Researcher: The target is a DUF6471 domain-containing protein from Alcaligenaceae.

Target sequence: MTHALKPAPLRQSEAREEFEICAEQVLVREMKRRKVTYAELSARLATLGIRESAGSLNRKVNRRRFQAGFLLACLKALGVETLNIRDLEVSPAGREARLAREALAAQRLVMRRREPRRRKTEE

Starting minibinder: QSLEDLELSDEGMRLAREAMRAERRGASNEEFSRLKEEFYEAVVDDIFAAAARQGRAASLTEDEVEEIADAVMDRIEQEVSDELDQ

The predicted pose of the binder on its target:
């Protein structure tokens, strides 16, 4: 047990989620590096013929529910010339934060289904 | 009775305006994202309150909630944007 342990292979659903995290991190990182806001990204996408509001972009990026075409359009609008796929990875802190958010969202969904917030009731 | 047409609570409208104003003032992407997340959570709360009044809360799927929230947020964001352009 004190010798090097190989990590267990990820389940298929976990493996797909890793790349979804990577896609979000690539977009967020490139926007930060280039100092591009969601409003500016929206304007750049419009020049490519793509209508996406800043709010819609923010929701798609933060929920990681976007298709490969959306990813490529955003990278083009950002001026990304190359992407080194070999270097893509999820940071340990990013993975932990994502897992915590997913757990909280799942708990909230269950609670909301069973005990929906009433108009005059506060949580 | 489409849930996409729901009337947001006062808190939901307040958060929508807060996020839109922050964007227009040039808030960081991190601050904008935080405010949008708060707005989204308030929208989802309002969706479930409306669904409960229709007897539908227990049957809403995650995908349905997200679709409804997207539609509501798009509508409200356009309304607030128009309000602020006045």
């Amino acid at each position: 047990m004190t010798h090097a342990l190989k990590p267990a292979p990820l389940r298929q659903s976990e493996a797909r989620e890793e790349f979804e995290i990577c896609a979000e991190q690539v977009l967020v990182r490139e926007m930060k590096r280039r100092k591009v806001t969601y409003a500016e990204l929206s304007a750049r996408l419009a020049t490519l013929g793509i209508r996406e509001s800043a709010g819609s972009l923010n929701r798609k990026v933060n929920r990681r529910r976007f298709q490969a075409g959306f990813l490529l359009a955003c990278l083009k609008a950002l001026g990304v010339e190359t992407l080194n796929i070999r270097d893509l990875e999820v940071s340990p802190a990013g993975r932990e934060a994502r897992l915590a958010r997913e757990a909280l969202a799942a708990q909230r969904l269950v609670m909301r289904r069973r005990e929906p917030r009433r108009r005059k009731t506060e949580e | 009775q489409s849930l996409e047409d729901l009337e947001l609570s006062d808190e939901g409208m307040r958060l929508a305006r807060e996020a839109m104003r922050a964007e227009r003032r040039g808030a960081s992407n991190e601050e904008f994202s935080r405010l949008k997340e708060e707005f989204y959570e308030a929208v989802v709360d309002d969706i479930f309150a409306a669904a409960a009044r229709q007897g539908r809360a227990a049957s809403l799927t995650e995908d349905e909630v997200e679709e409804i929230a997207d539609a509501v947020m798009d509508r409200i964001e356009q309304e607030v944007s128009d309000e602020l352009d006045q």

Modeller: Every structure and binding outcome here is computed, not measured.

Researcher: The first mutant changes the binder's phenylalanine 32 to aspartate and methionine 73 to isoleucine. Phe32 rests against the target's Tyr38, Ala54 and Asn58, and Met73 against its Arg59.

Modeller: The pair is predicted to weaken binding greatly, leaving no reliable pose. Replacing a packed ring with a charge may be costly, but either edit could be responsible.

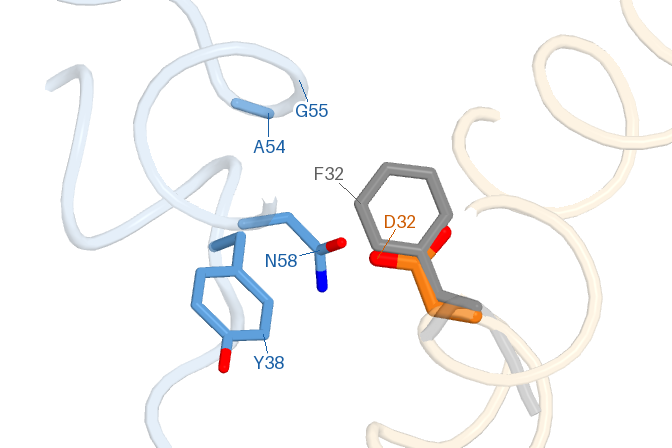
Phenylalanine 32 to aspartate, overlaid on the parent's pose near Tyr38, Ala54 and Asn58, with the old side chain gray, the new orange and target residues blue. These views use one predicted model apiece and draw its polar contacts as dashes; the text follows the consensus of the predictions, so the two can differ.

Researcher: What about glutamate 41 to histidine with arginine 53 to glutamine? Glu41 forms salt bridges with the target's Arg108 and Arg112, while Arg53 has no lasting contact.

Modeller: That is expected to hurt, and the placement becomes uncertain. Mostly neutral histidine probably cannot replace those bridges.

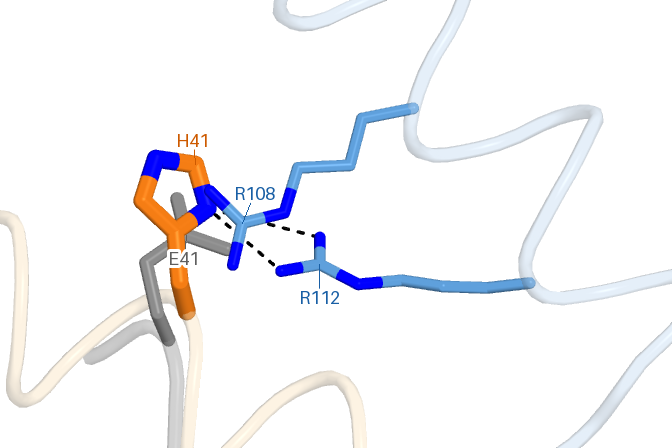
Glutamate 41 to histidine, beside target Arg108 and Arg112.

Researcher: Aspartate 45 to tyrosine and aspartate 70 to glutamine? Asp45 pairs with target Arg112, and Asp70 with Arg59 and Arg63.

Modeller: This mutant is predicted to be very damaging, with no dependable pose. Removing two acids that face arginines may be too much.

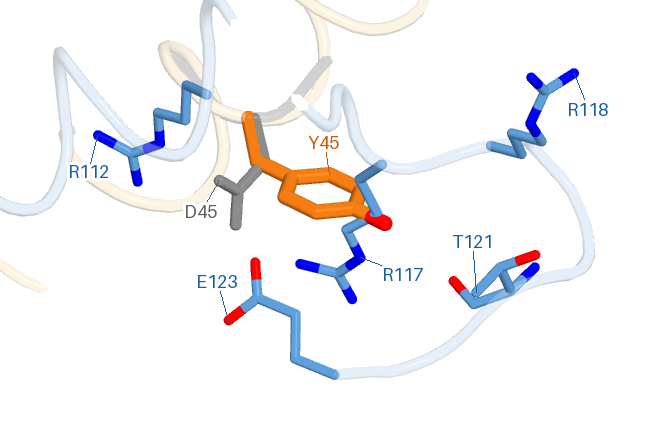
Aspartate 45 to tyrosine, overlaid on the parent's pose near target Arg112.

Researcher: Phenylalanine 48 to isoleucine, alone? This ring in helix 2 lies against the target's Leu109, Arg112 and Arg113.

Modeller: It is predicted to weaken binding. Isoleucine keeps the first two contacts but loses Arg113, presumably because it has less reach.

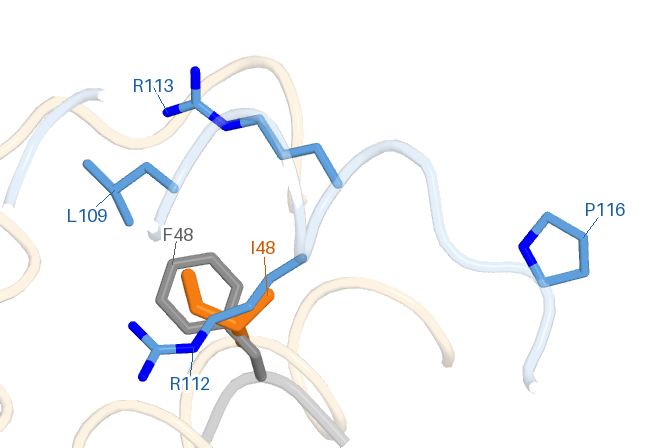
Phenylalanine 48 to isoleucine, among target Leu109, Arg112 and Arg113.

Researcher: Alanine 58 to phenylalanine and glutamate 62 to lysine? Both graze target Arg113, and Glu62 also grazes Leu109.

Modeller: They are expected to hurt badly, and no clear pose emerges. Bulk in the binder's loop or positive charge near arginine could explain it.

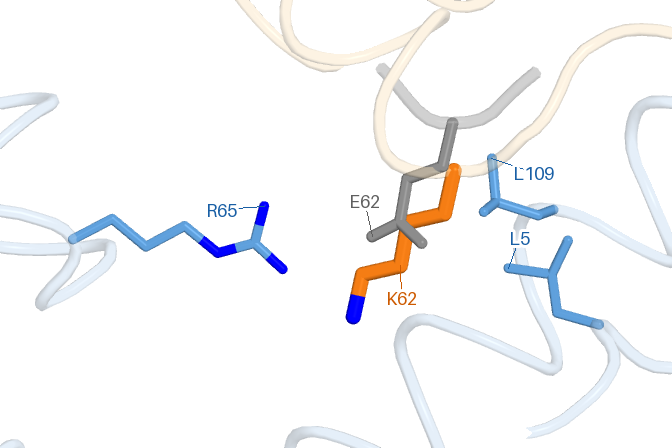
Glutamate 62 to lysine, with target Leu5, Arg65 and Leu109.

Researcher: Alanine 52 to tryptophan? Ala52, in helix 2, touches only the target's Pro116.

Modeller: This edit is predicted to strengthen binding, so the mutant becomes the parent. Trp52 lies along the target from Arg113 to Pro116 and hydrogen-bonds to the backbone of Arg112 and Arg114. The large ring likely covers loop surface that alanine cannot reach.

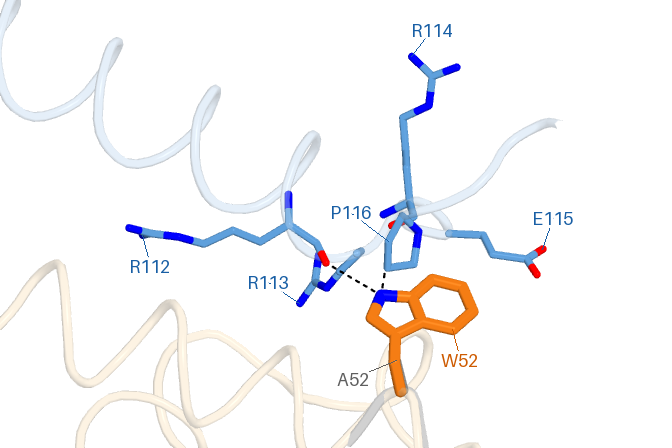
Alanine 52 to tryptophan, beside target residues Arg112 to Pro116.

Researcher: Glutamate 41 to methionine with aspartate 63 to glutamate? Glu41 still bridges target Arg108 and Arg112, and Asp63 brushes Arg65.

Modeller: The combination is predicted to be damaging. Met41 only skims those arginines and Glu63 holds no contact, so the bridges seem lost without compensation.

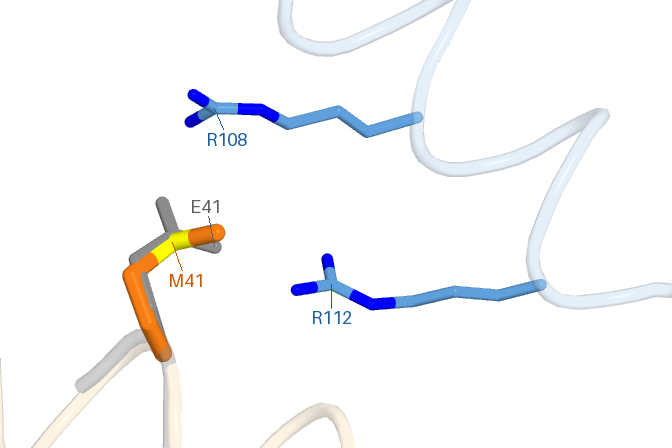
Glutamate 41 to methionine, near target Arg108 and Arg112.

Researcher: Aspartate 45 to glutamate and aspartate 74 to lysine? They pair with the target's Arg112 and Arg59, respectively.

Modeller: Together they are predicted to weaken binding. Glu45 keeps its bridge, but Lys74 finds no partner, making the charge reversal the likelier cause. Target Arg63 also switches from the binder's Asp70 to its Glu37.

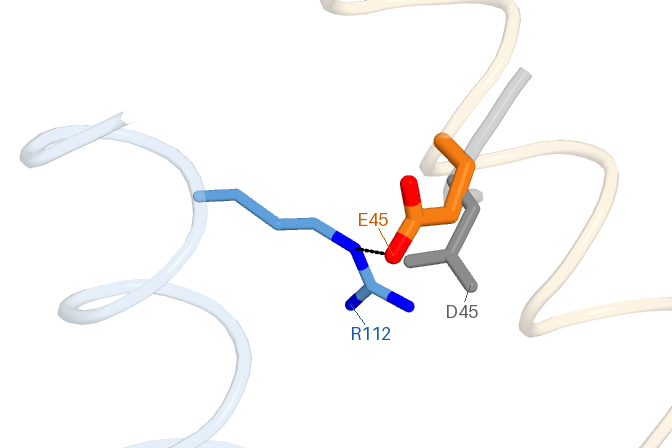
Aspartate 45 to glutamate, beside target Arg112.

Researcher: Glutamate 41 to tyrosine with alanine 57 to proline? Besides the Glu41 bridges, this involves a light loop contact with target Arg113.

Modeller: Expect this to hurt severely, as the predicted pose is unreliable. Proline may distort the loop, though its effect cannot be separated from the tyrosine's.

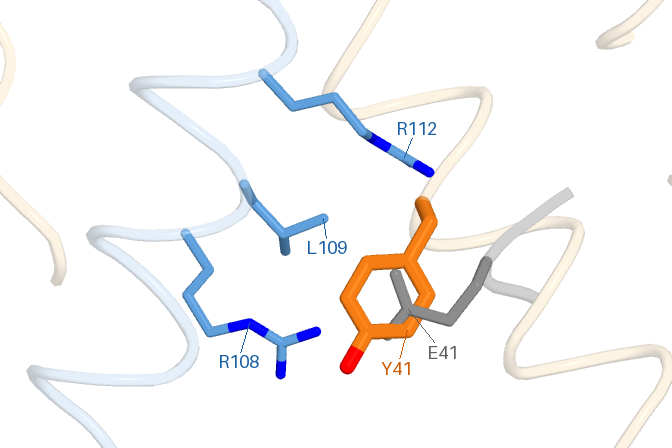
Glutamate 41 to tyrosine, near target Arg108, Leu109 and Arg112.

Researcher: Tyrosine 40 to aspartate and threonine 61 to tyrosine? Tyr40 leans on target Arg63, and Thr61 brushes Arg113.

Modeller: The mutant is predicted to be damaging. Asp40 bridges to Arg63, but Tyr61 has no stable contact, the binder shifts, and Glu41 loses its Arg112 bridge. One new charge pair apparently cannot offset that.

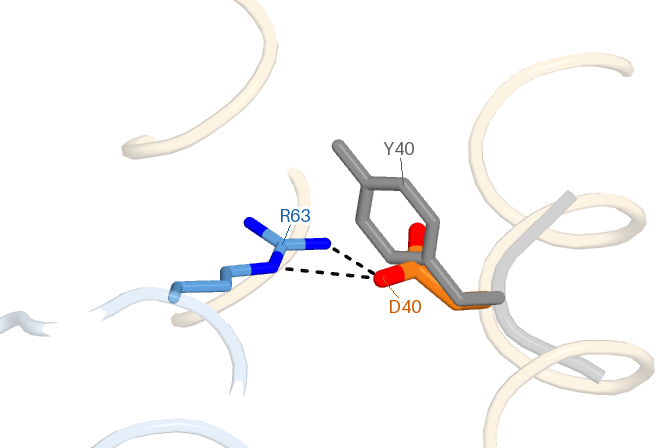
Tyrosine 40 to aspartate, beside target Arg63.

Researcher: Asparagine 29 to methionine and leucine 60 to phenylalanine? Asn29 hydrogen-bonds to the target backbone at Val36 and Tyr38, and Leu60's backbone bonds to Arg113.

Modeller: These are predicted to weaken binding sharply. Phe60 keeps its bond, while Met29 merely packs against target Met31 and Tyr38. Losing asparagine's hydrogen bonds is the likely cost.

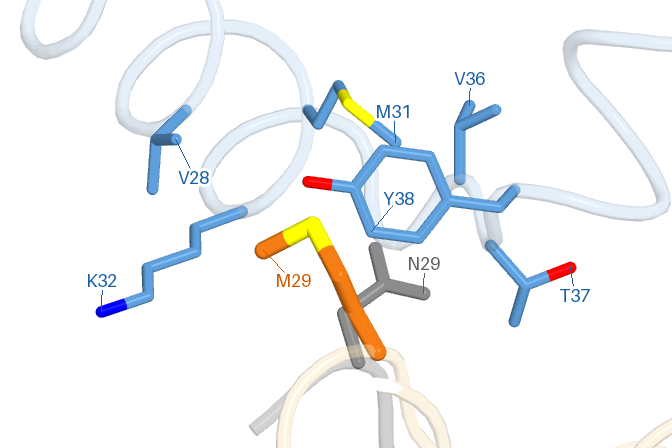
Asparagine 29 to methionine, near target Met31, Val36 and Tyr38.

Researcher: Glutamate 37 to glutamine and glutamate 77 to aspartate? Glu37 has no consistent partner, and Glu77 bridges to target Arg59.

Modeller: They are predicted to be advantageous, and both carry forward. Gln37 stays unengaged and Asp77 only grazes target Gly55 and Arg59, so the contacts don't explain the gain.

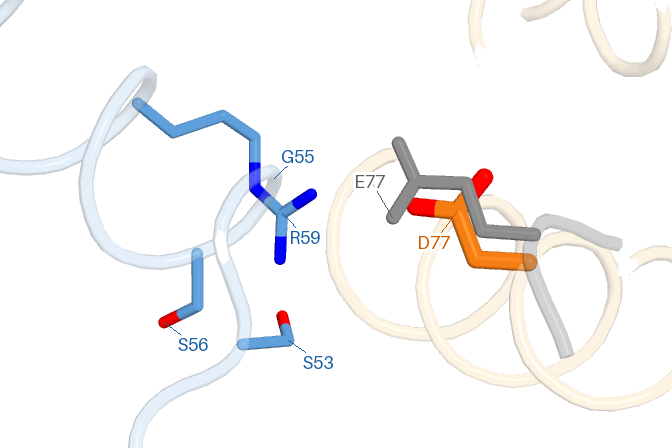
Glutamate 77 to aspartate, near target Gly55 and Arg59.

Researcher: Alanine 57 to glutamate with aspartate 77 to lysine? Ala57 lightly touches target Arg113, and Asp77 Gly55 and Arg59.

Modeller: This is expected to hurt a great deal, with no trustworthy pose. Lysine may repel Arg59, or the loop may need its small alanine.

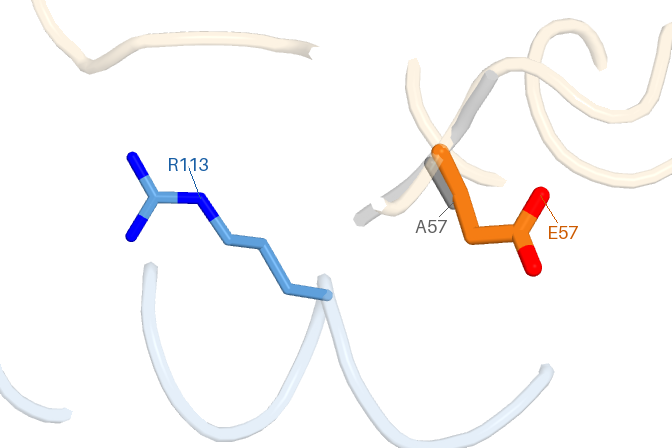
Alanine 57 to glutamate, overlaid on the parent's pose near target Arg113.

Researcher: Lysine 36 to glutamine and tyrosine 40 to tryptophan? Lys36 packs against target Asn58, close to the like charge of Arg59. Tyr40 now just skims Arg63.

Modeller: The pair is predicted to strengthen binding and joins the parent. Gln36 keeps Asn58 and hydrogen-bonds to Arg59, while Trp40 packs against Arg59 and Arg63. Less repulsion and broader packing could both contribute.

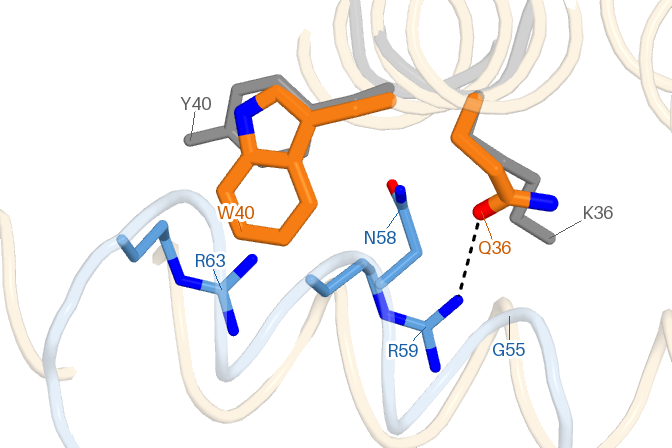
Lysine 36 to glutamine and tyrosine 40 to tryptophan, near target Asn58, Arg59 and Arg63.

Researcher: Glutamate 41 to phenylalanine and aspartate 70 to glutamine? Glu41 bridges target Arg108 and Arg112, and Asp70 bridges Arg59 and Arg63.

Modeller: This mutant is expected to help and becomes the parent. Phe41 packs against target Leu104 and Arg108, and Gln70 hydrogen-bonds to Arg59. The binder's Asp45 picks up Arg108, Trp40 reaches Ala105, and Val44 moves from Arg112 to Leu109. New packing plausibly repays the lost bridges. Gln70 also appeared in a damaging pair, so context seems to matter.

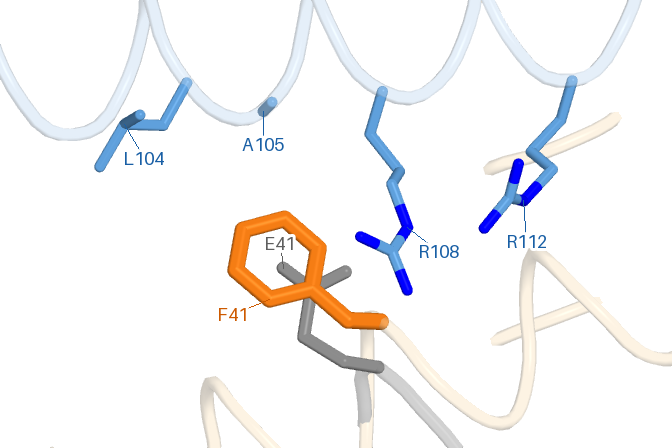
Glutamate 41 to phenylalanine, near target Leu104, Arg108 and Arg112.

Researcher: Aspartate 45 to proline and aspartate 77 to glutamine? Asp45 pairs with target Arg108 and Arg112, and Asp77 now with Arg59.

Modeller: The edits are predicted to be highly damaging, leaving the pose unresolved. Both remove acids, and proline probably disrupts helix 2.

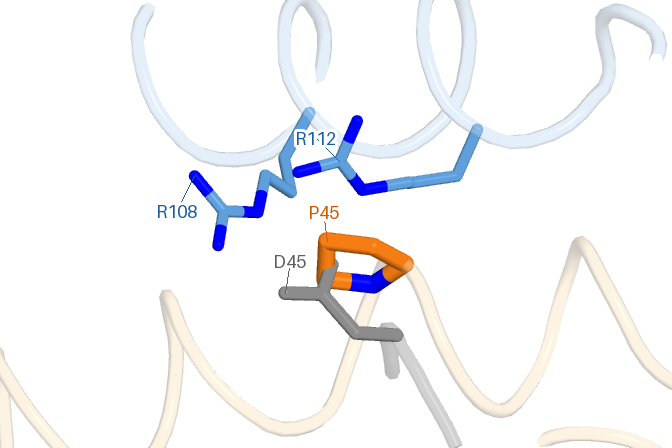
Aspartate 45 to proline, overlaid on the parent's pose near target Arg108 and Arg112.

Researcher: Which design is best overall?

Modeller: The one carrying Gln36, Gln37, Trp40, Phe41, Trp52, Gln70 and Asp77. It is predicted to bind far better than the start, with a confidently modelled interface.

Final sequence: QSLEDLELSDEGMRLAREAMRAERRGASNEEFSRLQQEFWFAVVDDIFAAAWRQGRAASLTEDEVEEIAQAVMDRIDQEVSDELDQ

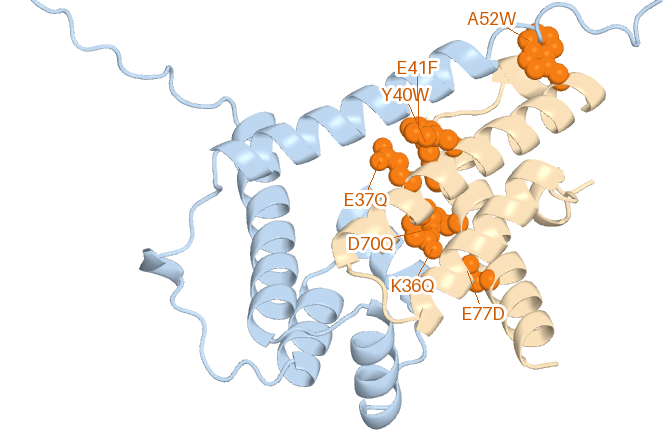
The final complex, with the target pale blue, the binder pale orange and changed side chains as orange spheres.

Researcher: What does this target want from a binder?

Modeller: The predictions favor aromatic rings along binder helix 2, at 32, 40, 41, 48 and 52, covering the target around Tyr38, Arg63 and Leu104 to Pro116. Only Phe48 and Trp52 are supported by single edits, so the rest is less certain.

They also favor acids at 45, facing target Arg108 and Arg112, and at 74 and 77, facing Arg59. Neutral hydrogen-bonding side chains suit 29, 36 and 70. They disfavor lysine near the target's arginines, proline at 45 or 57, a smaller residue at 48, and giving up salt bridges without gaining other contacts.